Target, a UBC core domain-containing protein: MSGAIVIPRNFKLLEELEASEKGTGDMSVSMGLVDSDDIFLTEWNGSILGPPGTIYDSRLYELRISCGPDYPAVPPVVRFVSKINLSSVNASNGSVDRSLPALANWNRSSTIESVLVGLRQAMNSPQNRRLAQPPEGTMF

Starting binder: KHHSKKYRRLKREAKNYARASMKIFKSLFQAIKRFVKKFGDSKKDELQKLLDNSQAIMDALMAKQTELEAMVAAAA

Computed backbone of the complex, before any changes:
């Protein structure tokens, strides 16, 4: 590590935690630790409010996000807990595929919030915005 | 699941340790932010030392937490 400053995984995730607690990002998504005392910073909850004018409108979608030891060099693993029919999401178990643009274009400056925002953007796309949905409140 | 007094004591100790550890993590993070705000790029070697020392503290806390959680699991 010759001369370059290396920002560890934990400091990046603590920055994301601080931002989530202060609510400085997109108000239509939220995130937080599953356990507020999880010092490994591995397991996160996420929420997405379905965009107005779409079939997702006013539905609150819950997600689980796992940040492995190589985060942020490696993107998080993301799955929906709330049932959803959405492109790039496995219809059987809710896992979010790497074909989602926010994951396909992942880089070290990407964040958990950027994935949640990317999923919400996908809900609003012509491909997805009228896609028939499972009953509200059901879970994978 | 049925839980013994030993299990409940160990579970509480592990939780208390995690809570205290998270406060330390957040304090170290704030110290790094203050250092960067005050000095920017002008003290890179000192910043690297602060980051390395902070990570060593975090690693020690995570190692102890792992040990405590293993003891809880064994008592379950």
């Amino acid at each position: 590590m010759s001369g370059a400053i290396v920002i560890p995984r934990n400091f990046k995730l603590l920055e994301e935690l601080e931002a989530s607690e202060k609510g400085t990002g997109d108000m239509s998504v939220s995130m937080g630790l599953v356990d507020s005392d999880d010092i490994f910073l591995t397991e996160w909850n996420g929420s997405i409010l379905g965009p107005p004018g779409t079939i997702y409108d006013s539905r609150l979608y819950e997600l689980r996000i796992s940040c492995g030891p190589d985060y942020p060099a490696v993107p998080p693993v993301v799955r929906f807990v709330s049932k959803i029919n959405l492109s790039s999401v496995n219809a059987s178990n809710g896992s979010v595929d790497r074909s989602l643009p926010a994951l396909a274009n992942w880089n070290r400056s990407s964040t958990i919030e950027s994935v949640l925002v990317g999923l919400r953007q996908a809900m609003n796309s012509p491909q997805n915005r009228r896609l028939a949905q499972p009953p509200e409140g059901t879970m994978f | 699941k049925h839980h013994s007094k030993k299990y409940r004591r160990l579970k509480r100790e592990a939780k208390n340790y995690a809570r205290a550890s998270m406060k330390i993590f957040k304090s170290l993070f704030q110290a790094i932010k203050r250092f960067v705000k005050k000095f920017g790029d002008s003290k890179k070697d000192e910043l690297q030392k602060l980051l390395d020392n902070s990570q060593a503290i975090m690693d020690a806390l995570m190692a102890k937490q792992t040990e405590l959680e293993a003891m809880v699991a064994a008592a379950a």

All structures and effects on binding described here come from computation, not from experiment.

## Step 1

Q: The starting design is the first reference, meaning the best design so far. What does K26V/M62V, one edit in each binder helix, do to it?

A: The variant is expected to be a much weaker binder and is dropped. K26 forms a salt bridge with target E21, whereas V26 only grazes target L14. V62 still packs against target I39 and F40, as M62 does. The lost charge pair or the shorter side chain at 62 could be responsible.

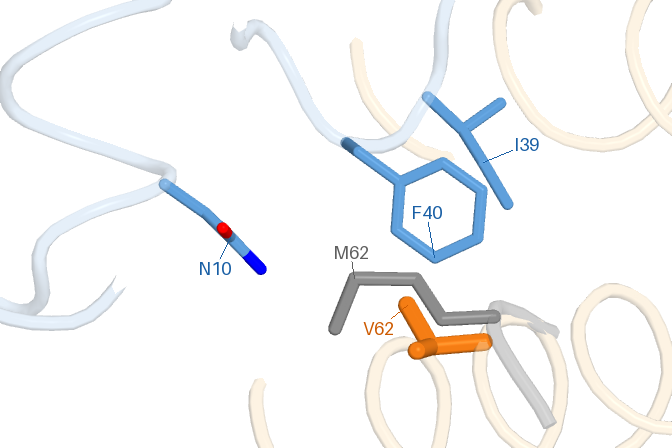
M62V beside target N10, I39 and F40, with the old side chain gray, the new one orange and target residues blue. Dashes in these pictures mark polar contacts in a single prediction; the discussion ignores those that don't recur across predictions.

## Step 2

Q: How does D52N/E69N, in helix 2, fare?

A: It is computed to be favorable and becomes the reference. The contacts do not explain why: position 52 has no stable target contact either way, and 69 only brushes target F40 before and after. Removing negative charge may suit a target with several acidic residues at this site.

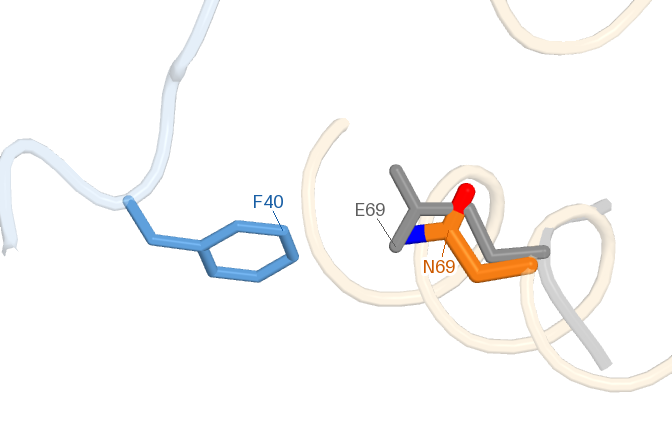
E69N near target F40.

## Step 3

Q: What follows from A18N/F25I in helix 1?

A: This design is expected to be a far weaker binder, so the reference stays. A18 lightly touches target D37 and I39, while N18 packs against D37 and hydrogen-bonds to its backbone. Binder M22 also gains contact with target D38. I25 retains the packing of F25 against target L14 and I39. With no evident loss of contact, crowding at 18 or a poor fit of branched isoleucine is only a possibility.

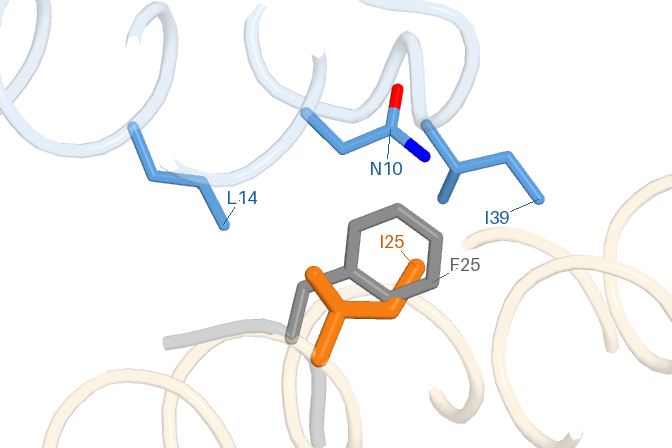
F25I among target N10, L14 and I39.

## Step 4

Q: What is the effect of I32Y in helix 1?

A: The edit is computed to be favorable and is carried forward. I32 packs against target F11, and the larger tyrosine reaches target I7 as well. Binder L28 now meets F11, and binder M58 meets target P8. This broader hydrophobic coverage seems to outweigh the loss of the binder's K26 salt bridge to target E21, its F25 contact with target L14 and its F29 contact with target E18.

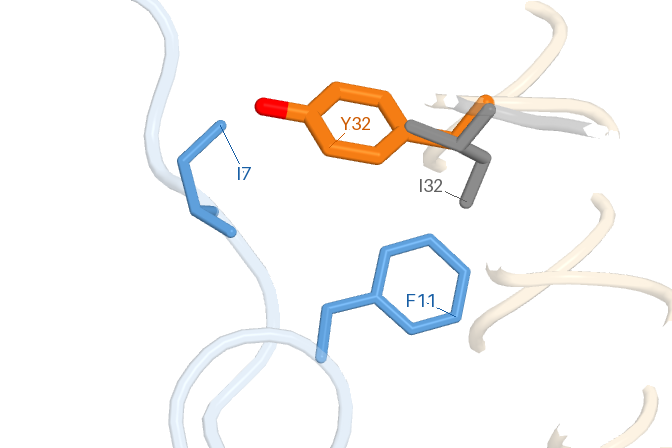
I32Y beside target I7 and F11.

## Step 5

Q: How does M58L/M62Y, in helix 2, compare with the reference?

A: It is computed to be strongly unfavorable and is discarded. M58 lies across target P8, N10 and F11, but L58 keeps only N10. Y62 holds on to target I39 and F40 and adds hydrogen bonds to N10 and the I39 backbone. Elsewhere, binder K15 loses its salt bridge to target D35, and binder M22 its packing on target D37. Methionine's reach at 58 may matter, though neither edit is tested alone.

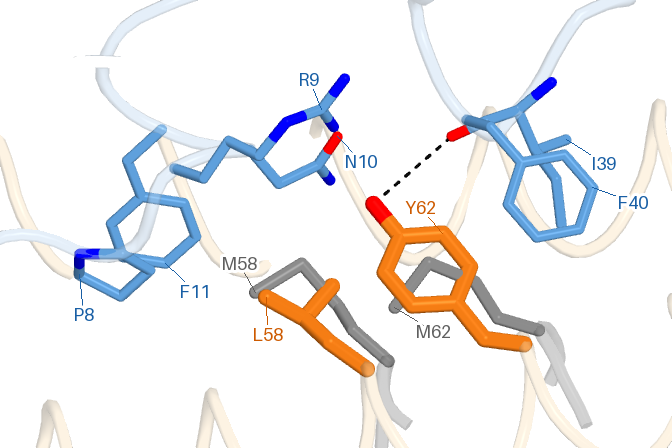
M58L and M62Y with target P8, N10, F11, I39 and F40.

## Step 6

Q: What does L61V do in helix 2?

A: It is computed to be about neutral and is not kept. Leucine and valine both just skim target I39, so shortening this side chain probably gives up little.

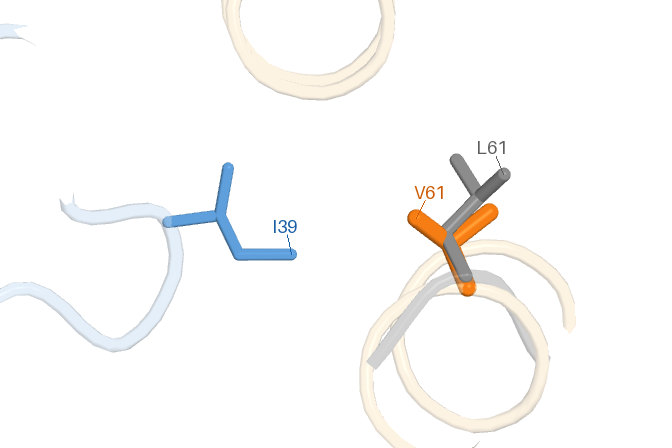
L61V near target I39.

## Step 7

Q: What happens with M22H/D45N, one edit in each helix?

A: The result is expected to be a weaker binder, and the reference stands. M22 packs against target D37 and I39. H22 adds packing on target D38 and hydrogen bonds to the loop backbone from S36 to I39, but binder K15 loses its salt bridge to target D35. D45N removes a faint contact with target M1. Burying a polar ring may cost more than its hydrogen bonds return, although the two edits cannot be separated.

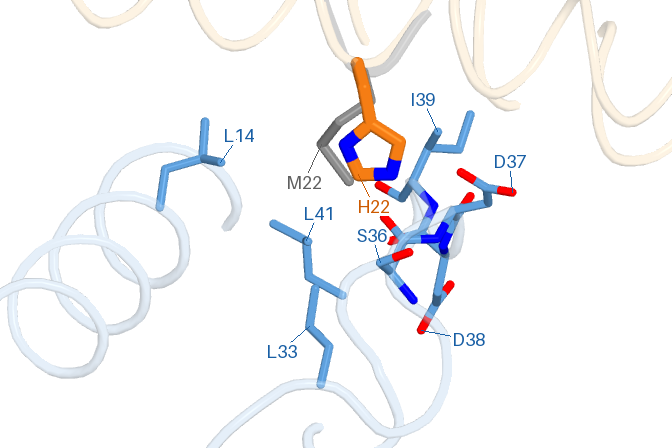
M22H against target S36, D37, D38 and I39.

## Step 8

Q: How does F25M/K64G/T66I, spanning both helices, turn out?

A: It is expected to be a stronger binder and takes over as the reference. F25 by now packs only against target I39, whereas flexible M25 reaches target N10 and L14 too. I66 packs against target F40, which T66 hardly touches. Position 64 has no lasting target contact as lysine or glycine. Better nonpolar packing at 25 and 66 is a plausible cause, but the credit belongs to the set.

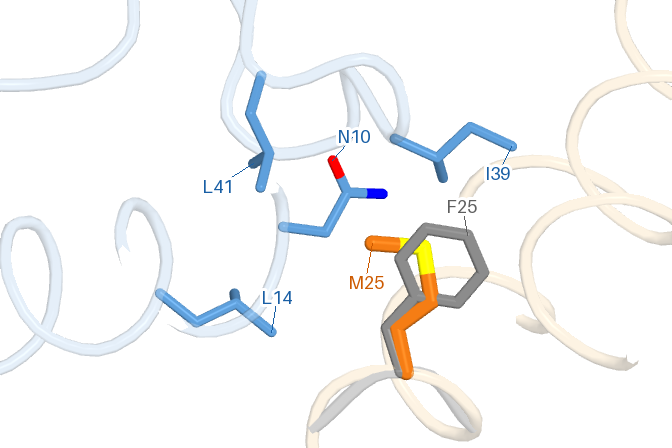
F25M among target N10, L14, I39 and L41.

## Step 9

Q: What is the effect of R19Q in helix 1?

A: Predicted binding is essentially unchanged, and R19 stays. Arginine packs against target D37 and forms a salt bridge with it. Glutamine keeps the packing and substitutes a hydrogen bond, which suggests that the charge is dispensable.

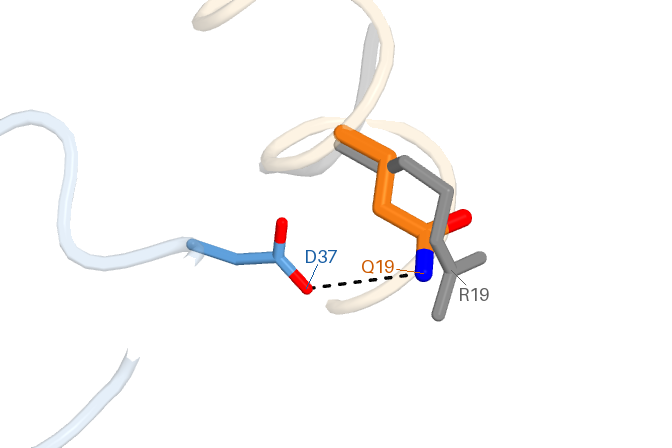
R19Q beside target D37.

## Step 10

Q: What happens when Y32I restores the original residue in helix 1?

A: The reversal is computed to be unfavorable, so Y32 remains. Isoleucine keeps target F11 but loses I7. Binder M25 also lets go of target N10 and L14, and binder K26 of L14. The K26 salt bridge to target E21 and the F29 contact with target E18 return, and binder Q48 hydrogen-bonds to the backbone of target V6, evidently without compensating. Tyrosine is thus preferred in two backgrounds.

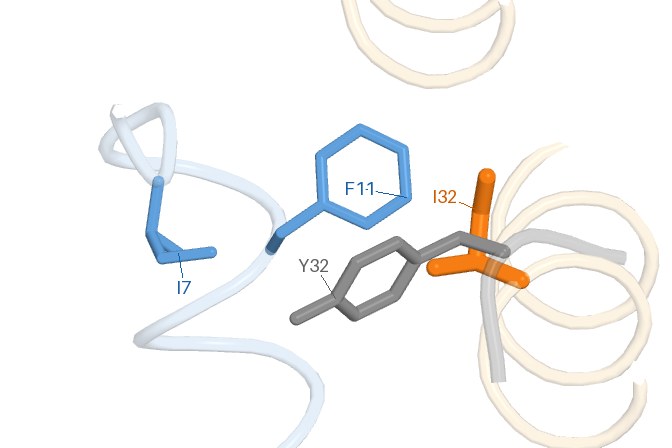
Y32I beside target I7 and F11.

## Step 11

Q: How does Q65E fare in helix 2?

A: It is computed to make little difference and is left out. Glutamate packs against target I39 and F40 just as glutamine does, although binder M25 loses contact with target L14. The similar shape of the two side chains may count for more here than charge.

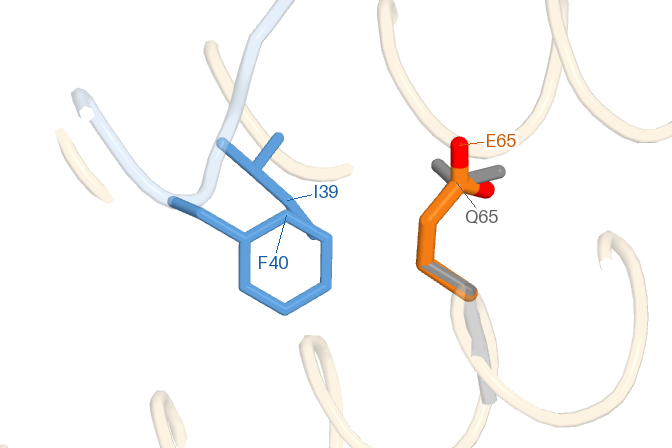
Q65E against target I39 and F40.

## Step 12

Q: What does I66S do in helix 2?

A: The variant is expected to bind about as well as the reference, which keeps I66. Serine reduces the packing on target F40 to a glancing touch. That contact therefore looks optional, making T66I a less likely source of the gain in step 8.

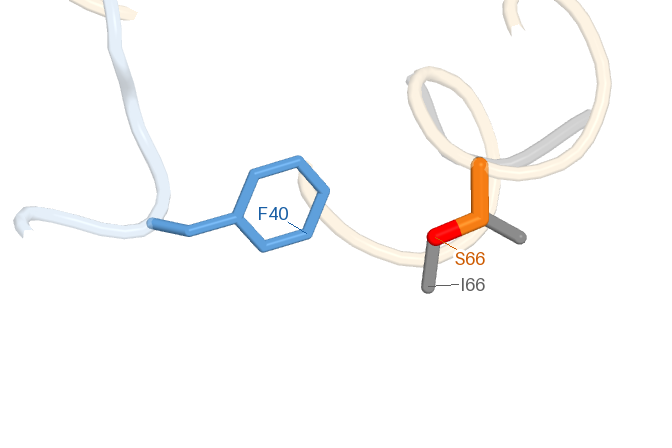
I66S near target F40.

## Step 13

Q: What comes of A18H/M25T in helix 1?

A: The pair is computed to be highly unfavorable and is set aside. Unlike alanine, H18 packs against target D37, D38 and I39 and hydrogen-bonds to the D37 and I39 backbone. Binder M22 gains D38, but binder M62 and Q65 lose I39. Short T25 only grazes target N10, L14 and I39, where M25 packs, along with F11. An underfilled space at 25, crowding at 18 or both could explain the result.

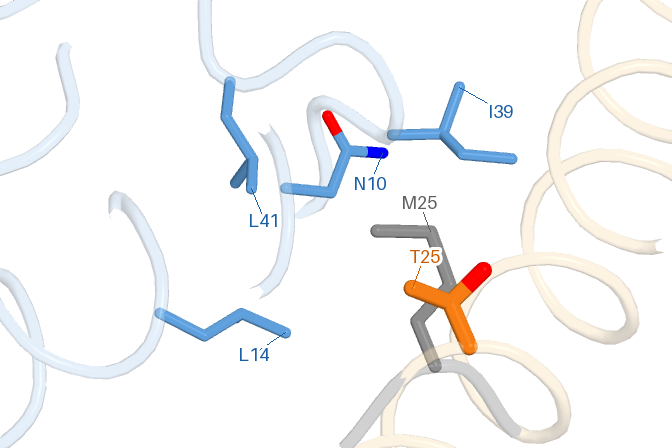
M25T among target N10, L14, I39 and L41.

## Step 14

Q: How does K33H, in helix 1, affect the design?

A: Its computed effect is negligible, and K33 is retained. Histidine gives up the salt bridge to target E18 and merely brushes target E15. That charge pair apparently contributes little, as is common where water competes for charged groups.

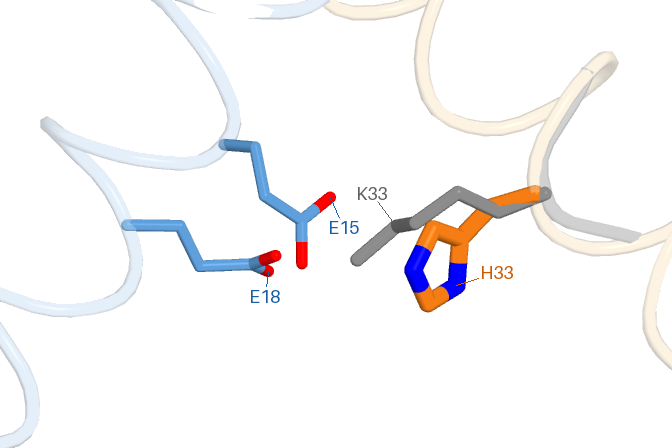
K33H near target E15 and E18.

## Step 15

Q: What does Q30M/Q48Y/L61V do across the two helices?

A: The combination is computed to be roughly neutral and is not adopted. M30 loses the hydrogen bond that Q30 makes to target E18. Y48 packs against target I5 as Q48 does, and V61 again just skims target I39. These positions seem tolerant, though opposing effects could cancel.

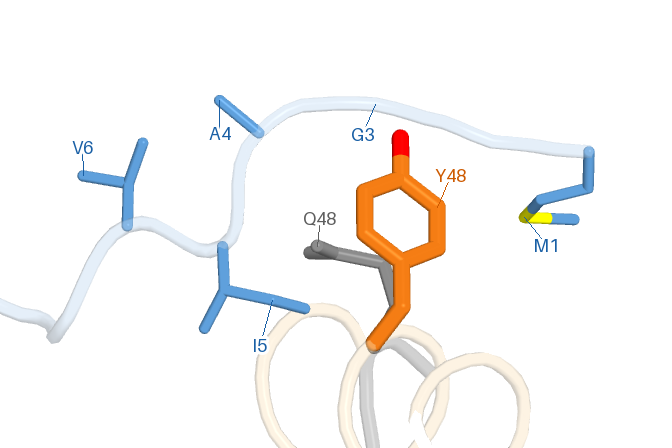
Q48Y near target A4, I5 and V6.

## Step 16

Q: How does A18Y/M62V/I66M, involving both helices, compare?

A: It is expected to be a much weaker binder, leaving the reference in place. Y18 packs against target D37, I39 and F40, where alanine makes only light contact with the first two. V62 keeps F40 but loses I39, and M66 packs on F40 as I66 does. Since 66 tolerates serine, suspicion falls on the bulk at 18 or the shortening at 62.

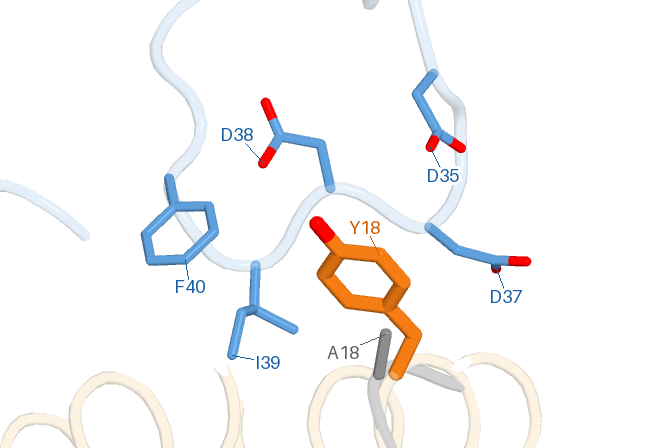
A18Y beside target D37, I39 and F40.

## Step 17

Q: What is the result of R19K/K33R/K44R, spread over both helices?

A: These charge-preserving edits are computed to be about neutral and are not carried forward. K19 packs against target D37 without the salt bridge of R19, while R33 preserves the bridge to target E18. R44 trades a faint contact with target I5 for a hydrogen bond to the backbone of target G3. These polar details appear to matter little overall.

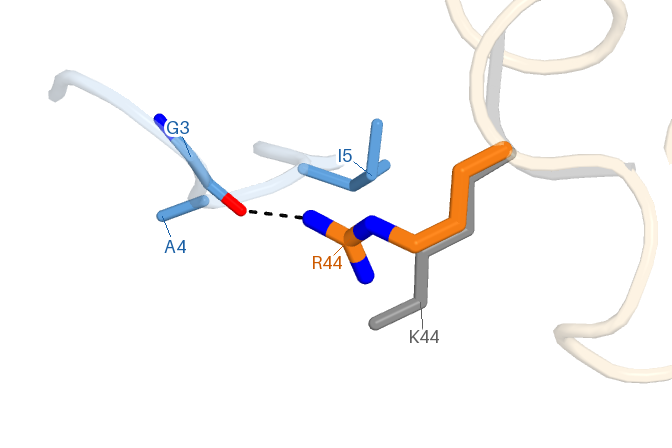
K44R near target G3, A4 and I5.

## The best design

The reference from step 8 is the best overall. It carries F25M/I32Y/D52N/K64G/T66I/E69N and is expected to be a much stronger binder than the start, with a confidently predicted interface.

Final binder: KHHSKKYRRLKREAKNYARASMKIMKSLFQAYKRFVKKFGDSKKDELQKLLNNSQAIMDALMAGQIELNAMVAAAA

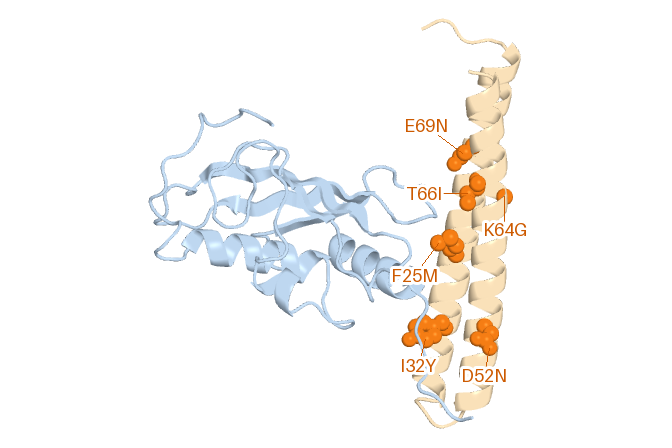
The whole final complex, with the target pale blue, the binder pale orange and side chains that differ from the start as orange spheres.

## What this target wants

The predictions favor nonpolar coverage of two target patches. Around target I7, P8, F11 and L14, the clearest preference is for tyrosine over isoleucine at binder position 32, supported by L28, F29, L51 and M58. Around target I39 and F40, they favor keeping binder M22 and M62, with M25 bridging from I39 to L14.

They also favor a small residue at binder position 18 and long, flexible ones at 25, 58 and 62. Designs that enlarge A18, put isoleucine or threonine at 25, or replace M22, M58 or M62 are all predicted to bind more weakly, though each carries other edits too. Extra hydrogen bonds to the backbone of the target's S36 to I39 loop rescue none of them.

Binder positions 19, 33, 61, 65 and 66 tolerate the substitutions tried, and the salt bridges from 19 and 33 appear optional. Asparagines at 52 and 69 are favored as a pair over the original acidic residues, for reasons the contacts leave open.